The target was an antibiotic biosynthesis monooxygenase from an unclassified Streptomyces.

Target sequence: MIIERATFRIRAGEDDAFQGSFREAVRVISDADGLRSVRLARGVEHPGTYLALLEWDSVDDHMRFRSSEYFETWAGLLRPHYAAAPDAEHYAVVVETHPSERHDA

Starting nanobody (VHH), numbered sequentially along the chain: EVQLVESGGGLVQPGGSLRLSCAASGGTISTYFMGWFRQAPGKEREFVAAILVSGGYTAYADSVKGRFTISADNSKNTAYLQMNSLKPEDTAVYYCAKDDDWDRRDWGQGTLVTVSS

Predicted complex (target, then binder):
């Protein structure tokens, strides 16, 4: 399993638009093979900074997504909101523990 | 901003080999994904291979797995595609691409590979 961590720095006043664009971008990729989850979090200390976490079954699945036309659509939806170029790093999961999954709301 | 120049294409017989190069200028490849795509006449552009340059992780289309190898040389700012056991269906214009982490994709101009007897 591969975790992609992306950091976005968003233009002042564009937070709602970015979050909306991110939600649309997630809808575009919702059926991508091997995509397990997508999370977008807003910085508490730095509210102009966002963290996205994407979990993929494998590096192959992630690379296939980036190779598709959906990646360009995804990037095009988000790019207008950037204050600076985003960065990303990739992590191979080496320890995984699943506490109770029965925390229903 | 980053310019990509492919080379190494040409005419080769079935079963032959070619090595494609993608030299980057105006920016480093060391922290990004580099990829090879191809487009045969009348077809859509399709994924061939990709590498996360800093981590060495690779991915391949099923049609080329076991025959093609992607690599990168950070000191030369260059990605490579080693193509072995070439088939007529591998005939296409091959494009190099660089992905800037959720920002943009830069493309080369392409290099023609023709596999024919």
């Amino acid at each position: 399993m591969i975790i992609e961590r992306a950091t976005f720095r968003i233009r002042a006043g564009e937070d709602d638009a970015f979050q909306g664009s991110f939600r649309e971008a997630v809808r575009v990729i919702s059926d991508a093979d091997g995509l397990r989850s997508v999370r977008l979090a807003r910085g508490v200390e730095h509210p102009g900074t966002y963290l996205a976490l994407l979990e993929w079954d494998s590096v192959d699945d992630h690379m296939r997504f980036r190779s598709s036309e959906y990646f360009e659509t995804w990037a095009g939806l988000l790019r207008p909101h950037y204050a600076a170029a985003p960065d990303a790093e990739h992590y191979a999961v080496v320890v995984e523990t699943h506490p109770s999954e029965r925390h229903d709301a | 901003e980053v310019q990509l120049v492919e080379s190494g294409g040409g005419l080769v017989q079935p079963g032959g080999s070619l090595r494609l190069s993608c030299a980057a200028s105006g920016g480093t490849i060391s922290t990004y994904f580099m990829g090879w795509f191809r487009q045969a006449p009348g077809k859509e552009r399709e994924f061939v291979a990709a590498i996360l340059v800093s981590g060495g992780y690779t991915a391949y289309a099923d049609s080329v797995k076991g025959r093609f190898t992607i690599s990168a040389d950070n000191s030369k700012n260059t990605a490579y595609l080693q193509m072995n056991s070439l088939k007529p269906e591998d005939t296409a214009v091959y494009y190099c691409a660089k992905d800037d982490d959720w920002d943009r994709r830069d493309w080369g101009q392409g290099t023609l590979v023709t596999v024919s007897s």

All structures and binding outcomes below came from computational prediction, and none was measured.

## Mutant 1: W102S/R104T

The predicted effect of W102S/R104T on binding was negative. In the starting design, which served as the first reference, CDR3 residue W102 lay against a largely hydrophobic group of target residues, including F8, F22, L54, W74 and L78, and hydrogen-bonded to target E4. Binder R104 only grazed target R79. The mutant could not be placed on the target with confidence. Loss of the large indole was a plausible cause, although the two mutations were not separated, and neither was kept.

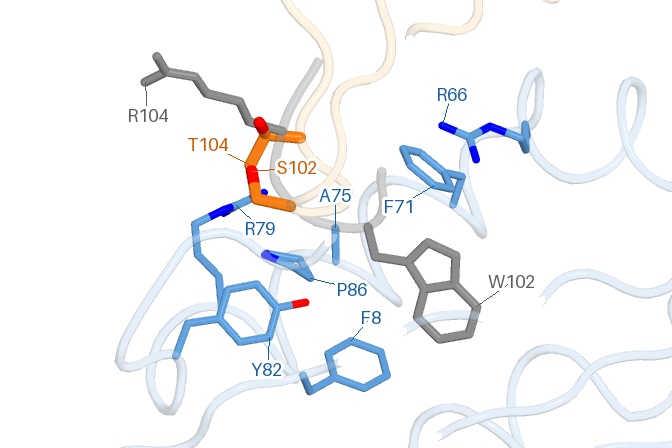
W102S/R104T laid onto the earlier design's pose near target F8, R79 and Y82, with old side chains in gray, new ones in orange and target residues in blue. These views use one predicted model apiece and draw its polar contacts as dashes; the description keeps to bonds found in a majority of the models.

## Mutant 2: F33T

The effect of F33T on predicted binding was neutral. In CDR1, F33 had packed against target H62, M63, R66 and H90, whereas the smaller threonine made only marginal contact with M63. The phenyl ring therefore seemed to contribute little in this pose, despite its several neighbors. The reference was unchanged.

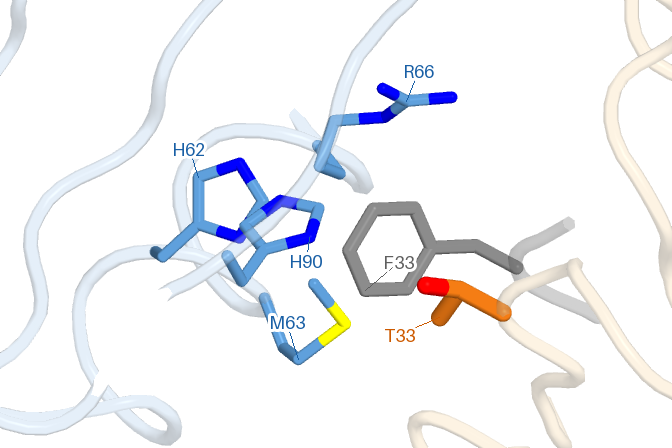
F33T beside target H62, M63, R66 and H90.

## Mutant 3: D101N

Changing the binder by D101N had no net effect on predicted binding. The CDR3 aspartate had rested on target D87 and A88, and asparagine retained the A88 contact. Because the two side chains are similar in shape, the result suggested that the negative charge mattered little here. D101 was retained.

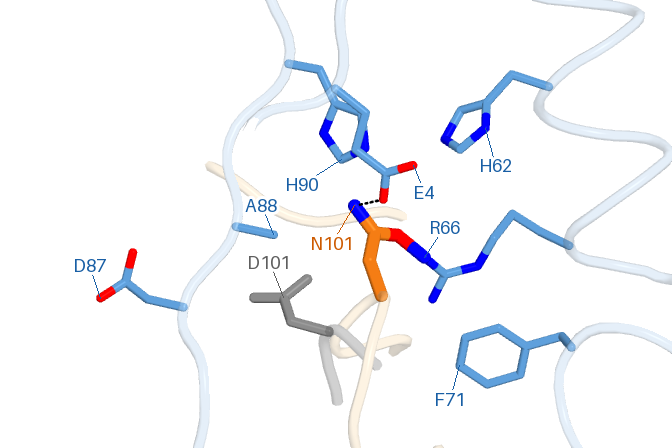
D101N with nearby target residues, including D87 and A88.

## Mutant 4: A50K/W102I

Applied to the reference, A50K/W102I was predicted to disfavor binding. CDR2 residue A50 had packed against target M63, and binder W102 had occupied the hydrophobic site around target F8 and W74. No reliable pose emerged for the mutant. A long, charged lysine may have fitted poorly against the methionine, or the short, branched isoleucine may have been a poor substitute for the indole. The result did not distinguish these explanations, and both mutations were dropped.

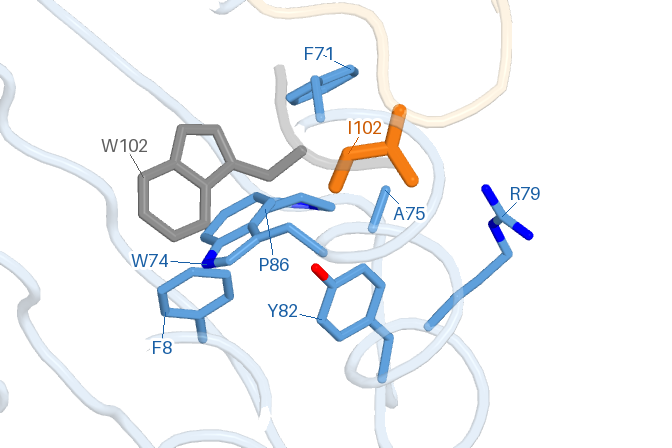
W102I among target F8, F71, W74, R79 and Y82.

## Mutant 5: F33N/W102L

The modelled effect of F33N/W102L on binding was neutral, although the binder shifted on the target. Binder N33 only brushed target M63, R66 and S67. L102 gave up the tryptophan's hydrophobic site, packed on target R79 and A85, and formed a backbone hydrogen bond to R79. Binder D103 exchanged its salt bridge with target R79 for one with R66, while binder L52 and Y60 gained contacts with target M63 and R64, respectively. The new contacts apparently offset those lost, showing that tryptophan was not indispensable at 102. The starting design remained the reference.

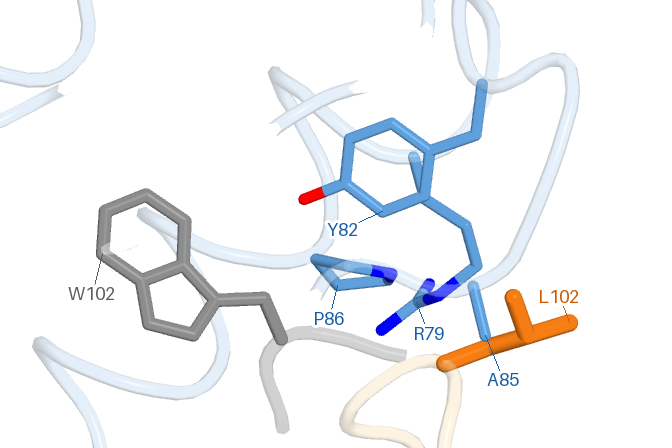
W102L near target R79, Y82, A85 and P86, with the old binder laid onto the new pose.

## Mutant 6: W102Y

The predicted effect of W102Y on binding was strongly favorable. The pose shifted here too, and the tyrosine lay against target R79, Y82, A84 and A85 instead of entering the tryptophan's site. It made a backbone hydrogen bond to R79 and a further hydrogen bond to the backbone of A85. A flat ring with a polar tip probably suited this mixture of side-chain surface and exposed backbone.

Elsewhere, binder L52 and Y57 gained packing on target M63, binder F33 traded target H90 for S67, and binder D103 lost its salt bridge to target R79. Some of the gain may thus have come from the new pose as a whole. This mutant became the reference.

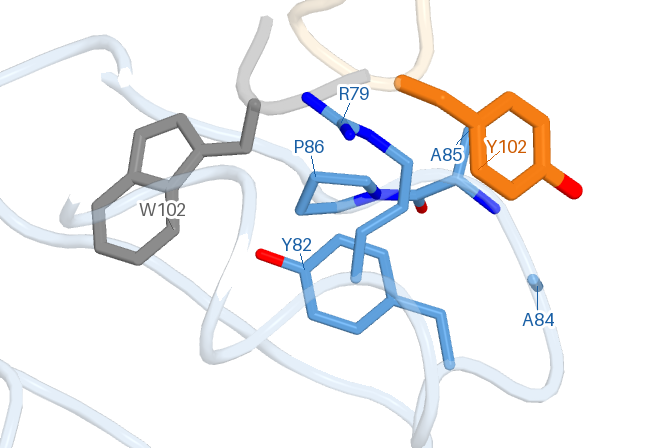
W102Y near target R79, Y82, A84 and A85, with the old binder laid onto the new pose.

## Mutant 7: F33K/Y57V

The binder was changed by F33K/Y57V, and predicted binding was impaired. K33 still packed on target M63 and R66, but it lost S67 and brought a positive charge close to that arginine. In CDR2, V57 kept the tyrosine's contact with target V59 but no longer reached M63. Repulsion and reduced packing could each have contributed, and new contacts from binder F47 and A59 did not make up the difference. Neither mutation was carried forward.

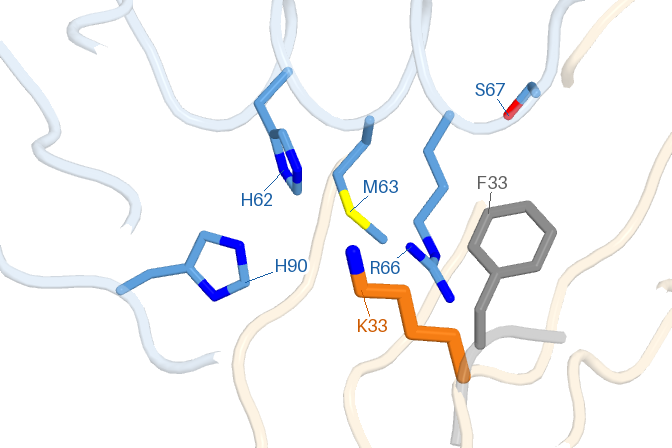
F33K beside target M63, R66 and S67.

## Mutant 8: R105Y

Applied to the reference, R105Y strongly disfavored binding in the prediction. CDR3 residue R105 had formed a salt bridge with target E72 and hydrogen bonds to the backbone of target R66 and S67. With tyrosine, the model found no dependable binding pose. A phenol cannot reproduce the charge or the multiple hydrogen-bond donors of a guanidinium group, and these interactions apparently outweighed any repulsion from target R66. R105 was retained.

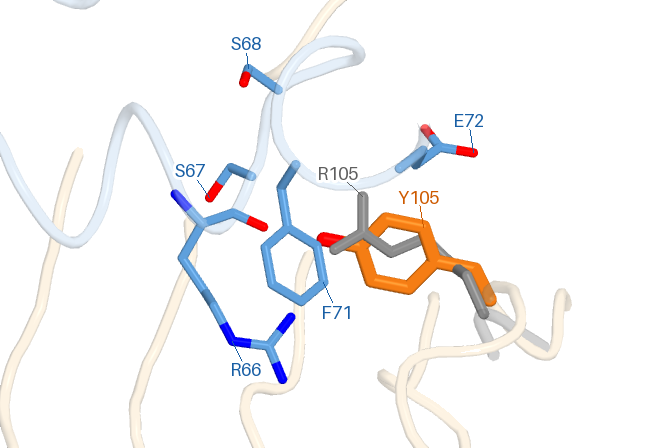
R105Y laid onto the earlier design's pose near target R66, S67 and E72.

## Mutant 9: F33Y/D103W

The computed effect of F33Y/D103W on binding was positive. Y33 kept packing on target R66 and S67 and added a hydrogen bond to S67, though it lost M63. In CDR3, W103 gave up the aspartate's salt bridge with target R66 but preserved the backbone hydrogen bond to target R79. Its indole extended across target F8, F71, W74, P86, D87 and A88, returning an aromatic group to part of the site once occupied by binder W102.

Both changes were chemically reasonable sources of the gain, and neither could be credited alone. Although binder Y57 and Y60 lost contacts with target M63 and R64, the double mutant became the reference.

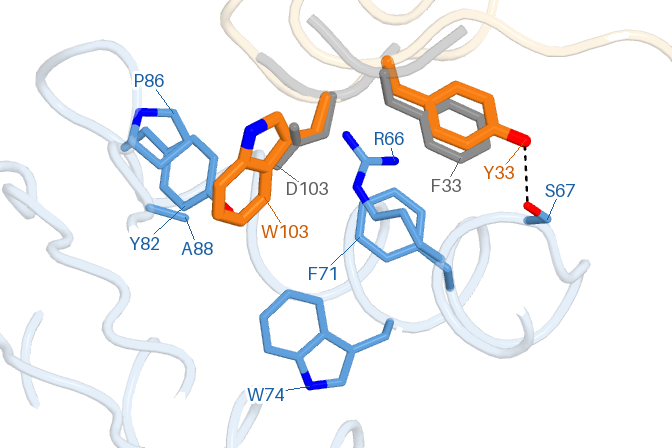
F33Y/D103W with target R66, S67, F71, W74, P86 and A88.

## Mutant 10: D99S

The effect of D99S on modelled binding was detrimental. CDR3 residue D99 had formed a salt bridge with target R66, whereas the short, uncharged serine made only glancing contact with R66 and F71. With binder D103 already replaced, this mutation probably removed the remaining acidic partner of that arginine. Recovery of the backbone hydrogen bond from binder Y60 to target R64 did not compensate, and D99 was kept.

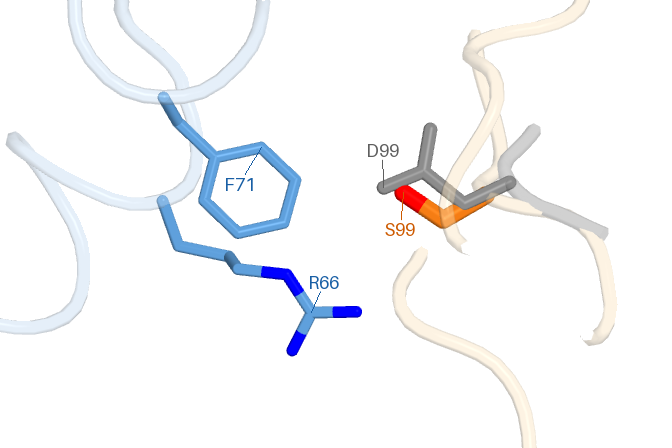
D99S beside target R66 and F71.

## Mutant 11: D101K

Changing the binder by D101K left predicted binding about the same. The aspartate had been at the margin of target A85 and P86. Lysine packed on A85, while neighboring binder Y102 lost contact with target Y82 and A84. Together with D101N, this tolerated charge reversal suggested that position 101 was peripheral and had no strong charge preference. The reference stood.

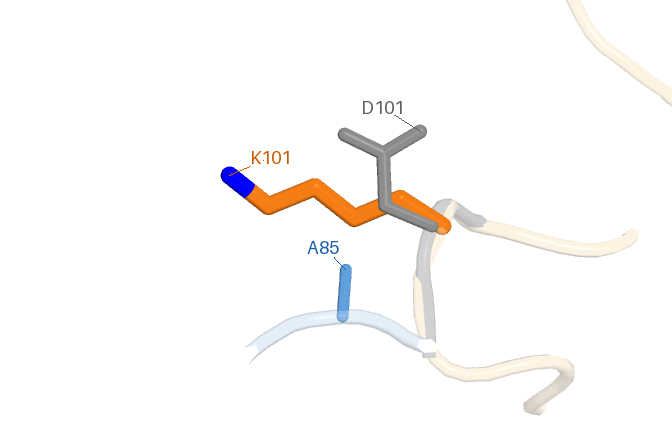
D101K next to target A85.

## Mutant 12: Y102D

Applied to the reference, Y102D was predicted to disfavor binding. Aspartate preserved the packing and backbone hydrogen bond at target R79, but lost the tyrosine's contacts with Y82, A84 and A85. No salt bridge to R79 appeared in return. A short carboxylate, which is costly to remove from water, was probably a poor cover for this surface. Y102 was retained.

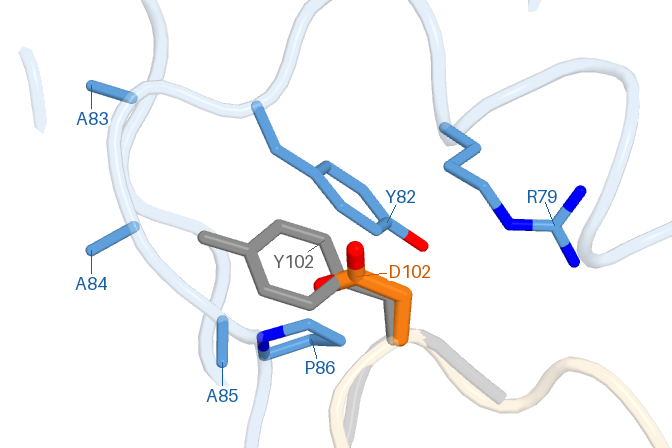
Y102D near target R79, Y82, A84 and A85.

## Mutant 13: Y33R/L52Y

The predicted effect of Y33R/L52Y on binding was strongly negative. Binder Y33 had packed on target R66 and hydrogen-bonded to S67, and CDR2 residue L52 had packed on target M63. The mutant yielded no trustworthy pose. Arginine at 33 may have been repelled by target R66, as was suspected for lysine, but the bulkier tyrosine at 52 could also have crowded M63. Both mutations were discarded.

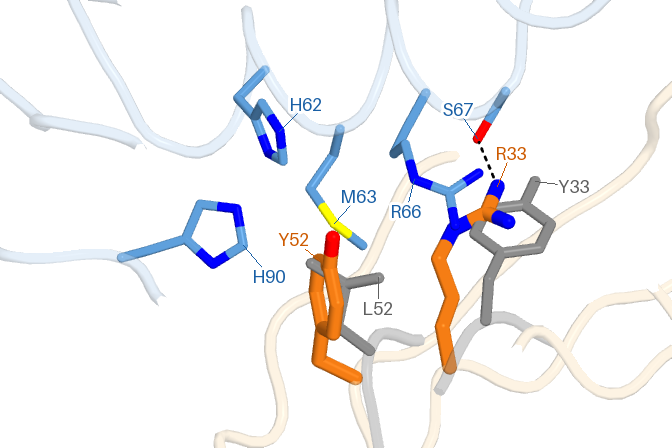
Y33R/L52Y near target M63, R66 and S67.

## Mutant 14: Y102R

The effect of Y102R on computed binding was neutral. Like aspartate, arginine kept only the packing and backbone hydrogen bond at target R79, so the contacts did not explain why the two fared differently. Its length and flat guanidinium group may have made it a better stand-in for the ring. The contacts with target Y82, A84 and A85 were evidently not essential, but Y102 stayed in the reference.

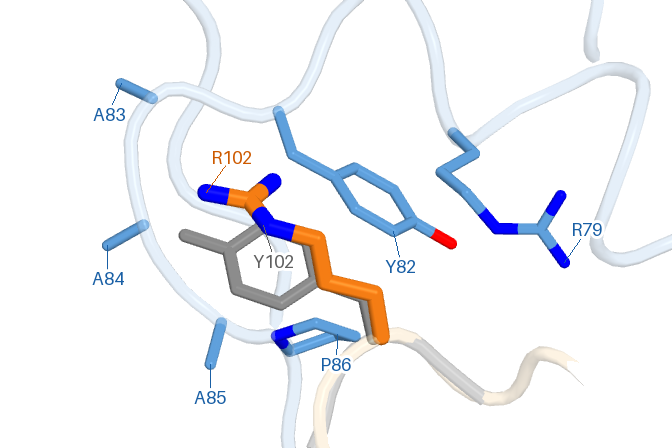
Y102R near target R79, Y82, A84 and A85.

## Mutant 15: Y33A

The binder was changed by Y33A, and a large impairment of predicted binding followed. Alanine scarcely reached target R66 and lost both the packing and the hydrogen bond at target S67. Threonine had been tolerated at this position, but in the starting pose and with a hydroxyl of its own. The present pose appeared to need more than a methyl group against this target helix. Y33 was kept.

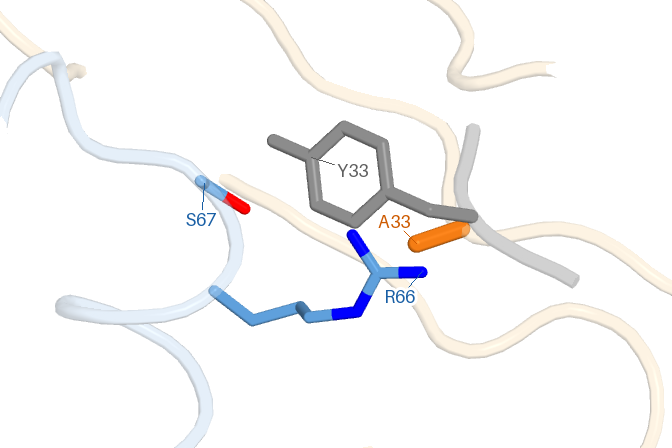
Y33A beside target R66 and S67.

## Mutant 16: Y33Q

Applied to the reference, Y33Q was binding-neutral in the prediction. Glutamine packed on target M63 and R66, preserved the hydrogen bond to S67 and added one to the backbone of M63. Binder Y60 and R105 also gained hydrogen bonds, to target R64 and S68. Set against alanine, this suggested that reach and uncharged hydrogen bonding mattered more at 33 than aromaticity. With no clear gain, the mutation was not adopted.

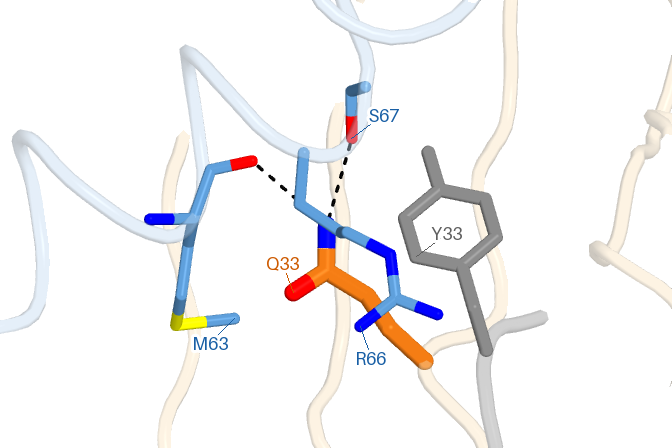
Y33Q beside target M63, R66 and S67.

## Mutant 17: W103E

The predicted effect of W103E on binding was neutral. Glutamate retained packing on target F71 and P86 and the backbone hydrogen bond to R79, while losing F8, W74, D87 and A88. The indole's broad packing was therefore more dispensable than it looked, which cautioned against assigning the gain from F33Y/D103W to tryptophan alone. The shared backbone bond may have mattered more. W103 remained in the reference.

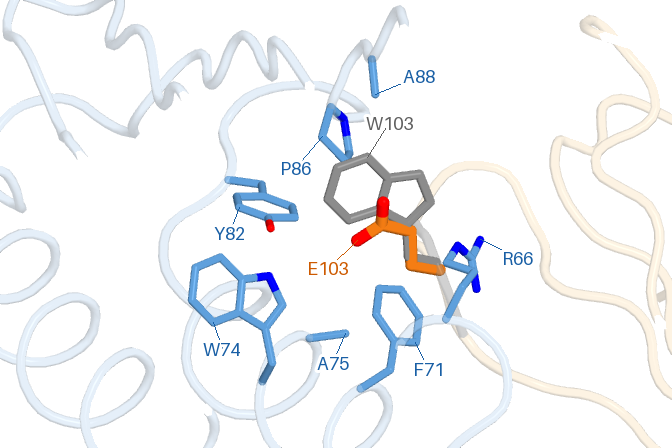
W103E among target F71, W74, P86 and A88.

## Mutant 18: R104H

The effect of R104H on modelled binding was neutral. In CDR3, R104 had packed against target R79 despite their like charges. Histidine kept the packing and removed the close charge pairing without a clear benefit, suggesting that the repulsion was weak or screened by solvent. The reference was unchanged.

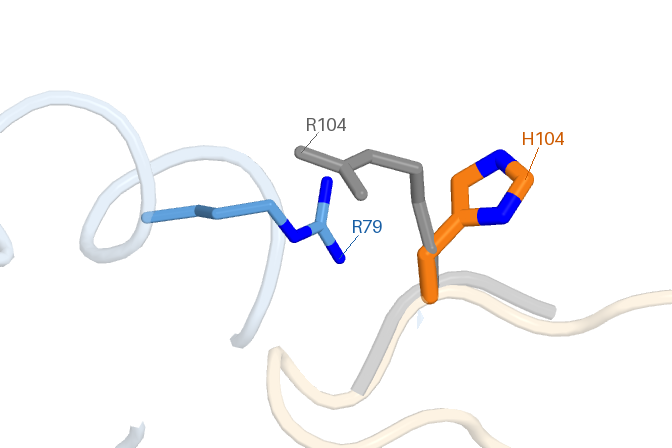
R104H next to target R79.

## Mutant 19: G55A

Changing the binder by G55A enhanced predicted binding. Neither glycine nor alanine at this CDR2 position made a consistent contact with the target, so direct contacts did not explain the gain. Nearby binder Y57, however, recovered its packing on target M63. Alanine restricts the backbone more than glycine and may have steadied the loop in a suitable conformation. The mutation was kept.

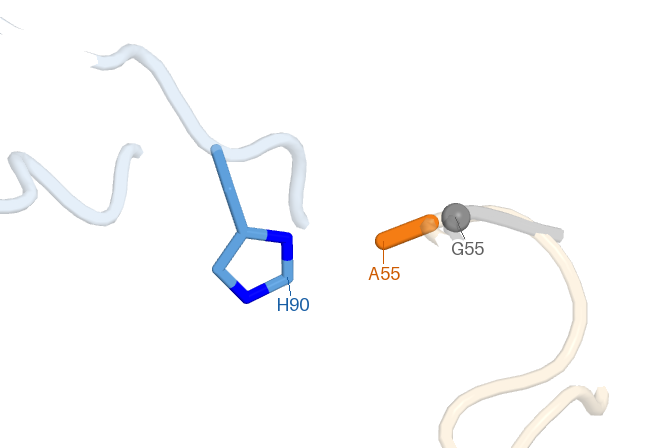
G55A with target H90.

## Final design and target preferences

The best design was F33Y/G55A/W102Y/D103W. It had a confidently modelled interface and was predicted to bind far better than the starting nanobody.

Final sequence: EVQLVESGGGLVQPGGSLRLSCAASGGTISTYYMGWFRQAPGKEREFVAAILVSAGYTAYADSVKGRFTISADNSKNTAYLQMNSLKPEDTAVYYCAKDDDYWRRDWGQGTLVTVSS

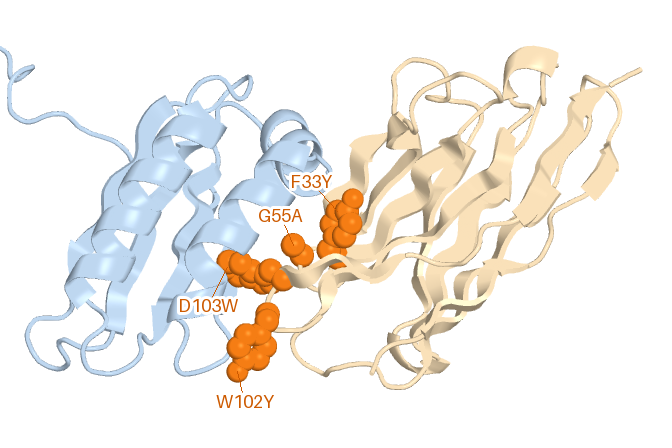
The whole final complex, with the target in pale blue, the binder in pale orange and side chains that differ from the start as orange spheres.

The predictions favored a binder that engaged two regions of the target. Around target M63, R66 and S67, they favored an acidic residue at binder position 99 to pair with R66, and arginine at 105 to bond to the target backbone and lie against E72. Position 33 was best served by an uncharged hydrogen-bonding side chain able to reach S67, either tyrosine or glutamine. Binder L52, Y57 and A59 covered target M63, and alanine was preferred to glycine at 55.

Along target R79 to A88, the predictions favored tyrosine at binder position 102, with arginine a comparable alternative, and poses in which both 102 and 103 made backbone hydrogen bonds to R79. Position 103 accepted tryptophan or glutamate, and positions 101 and 104 tolerated the single substitutions tried.

The predictions argued against alanine at 33, serine at 99, aspartate at 102 and tyrosine at 105. Positive charge at 33, and serine or isoleucine at 102, also appeared unfavorable, although these were tested only alongside other mutations.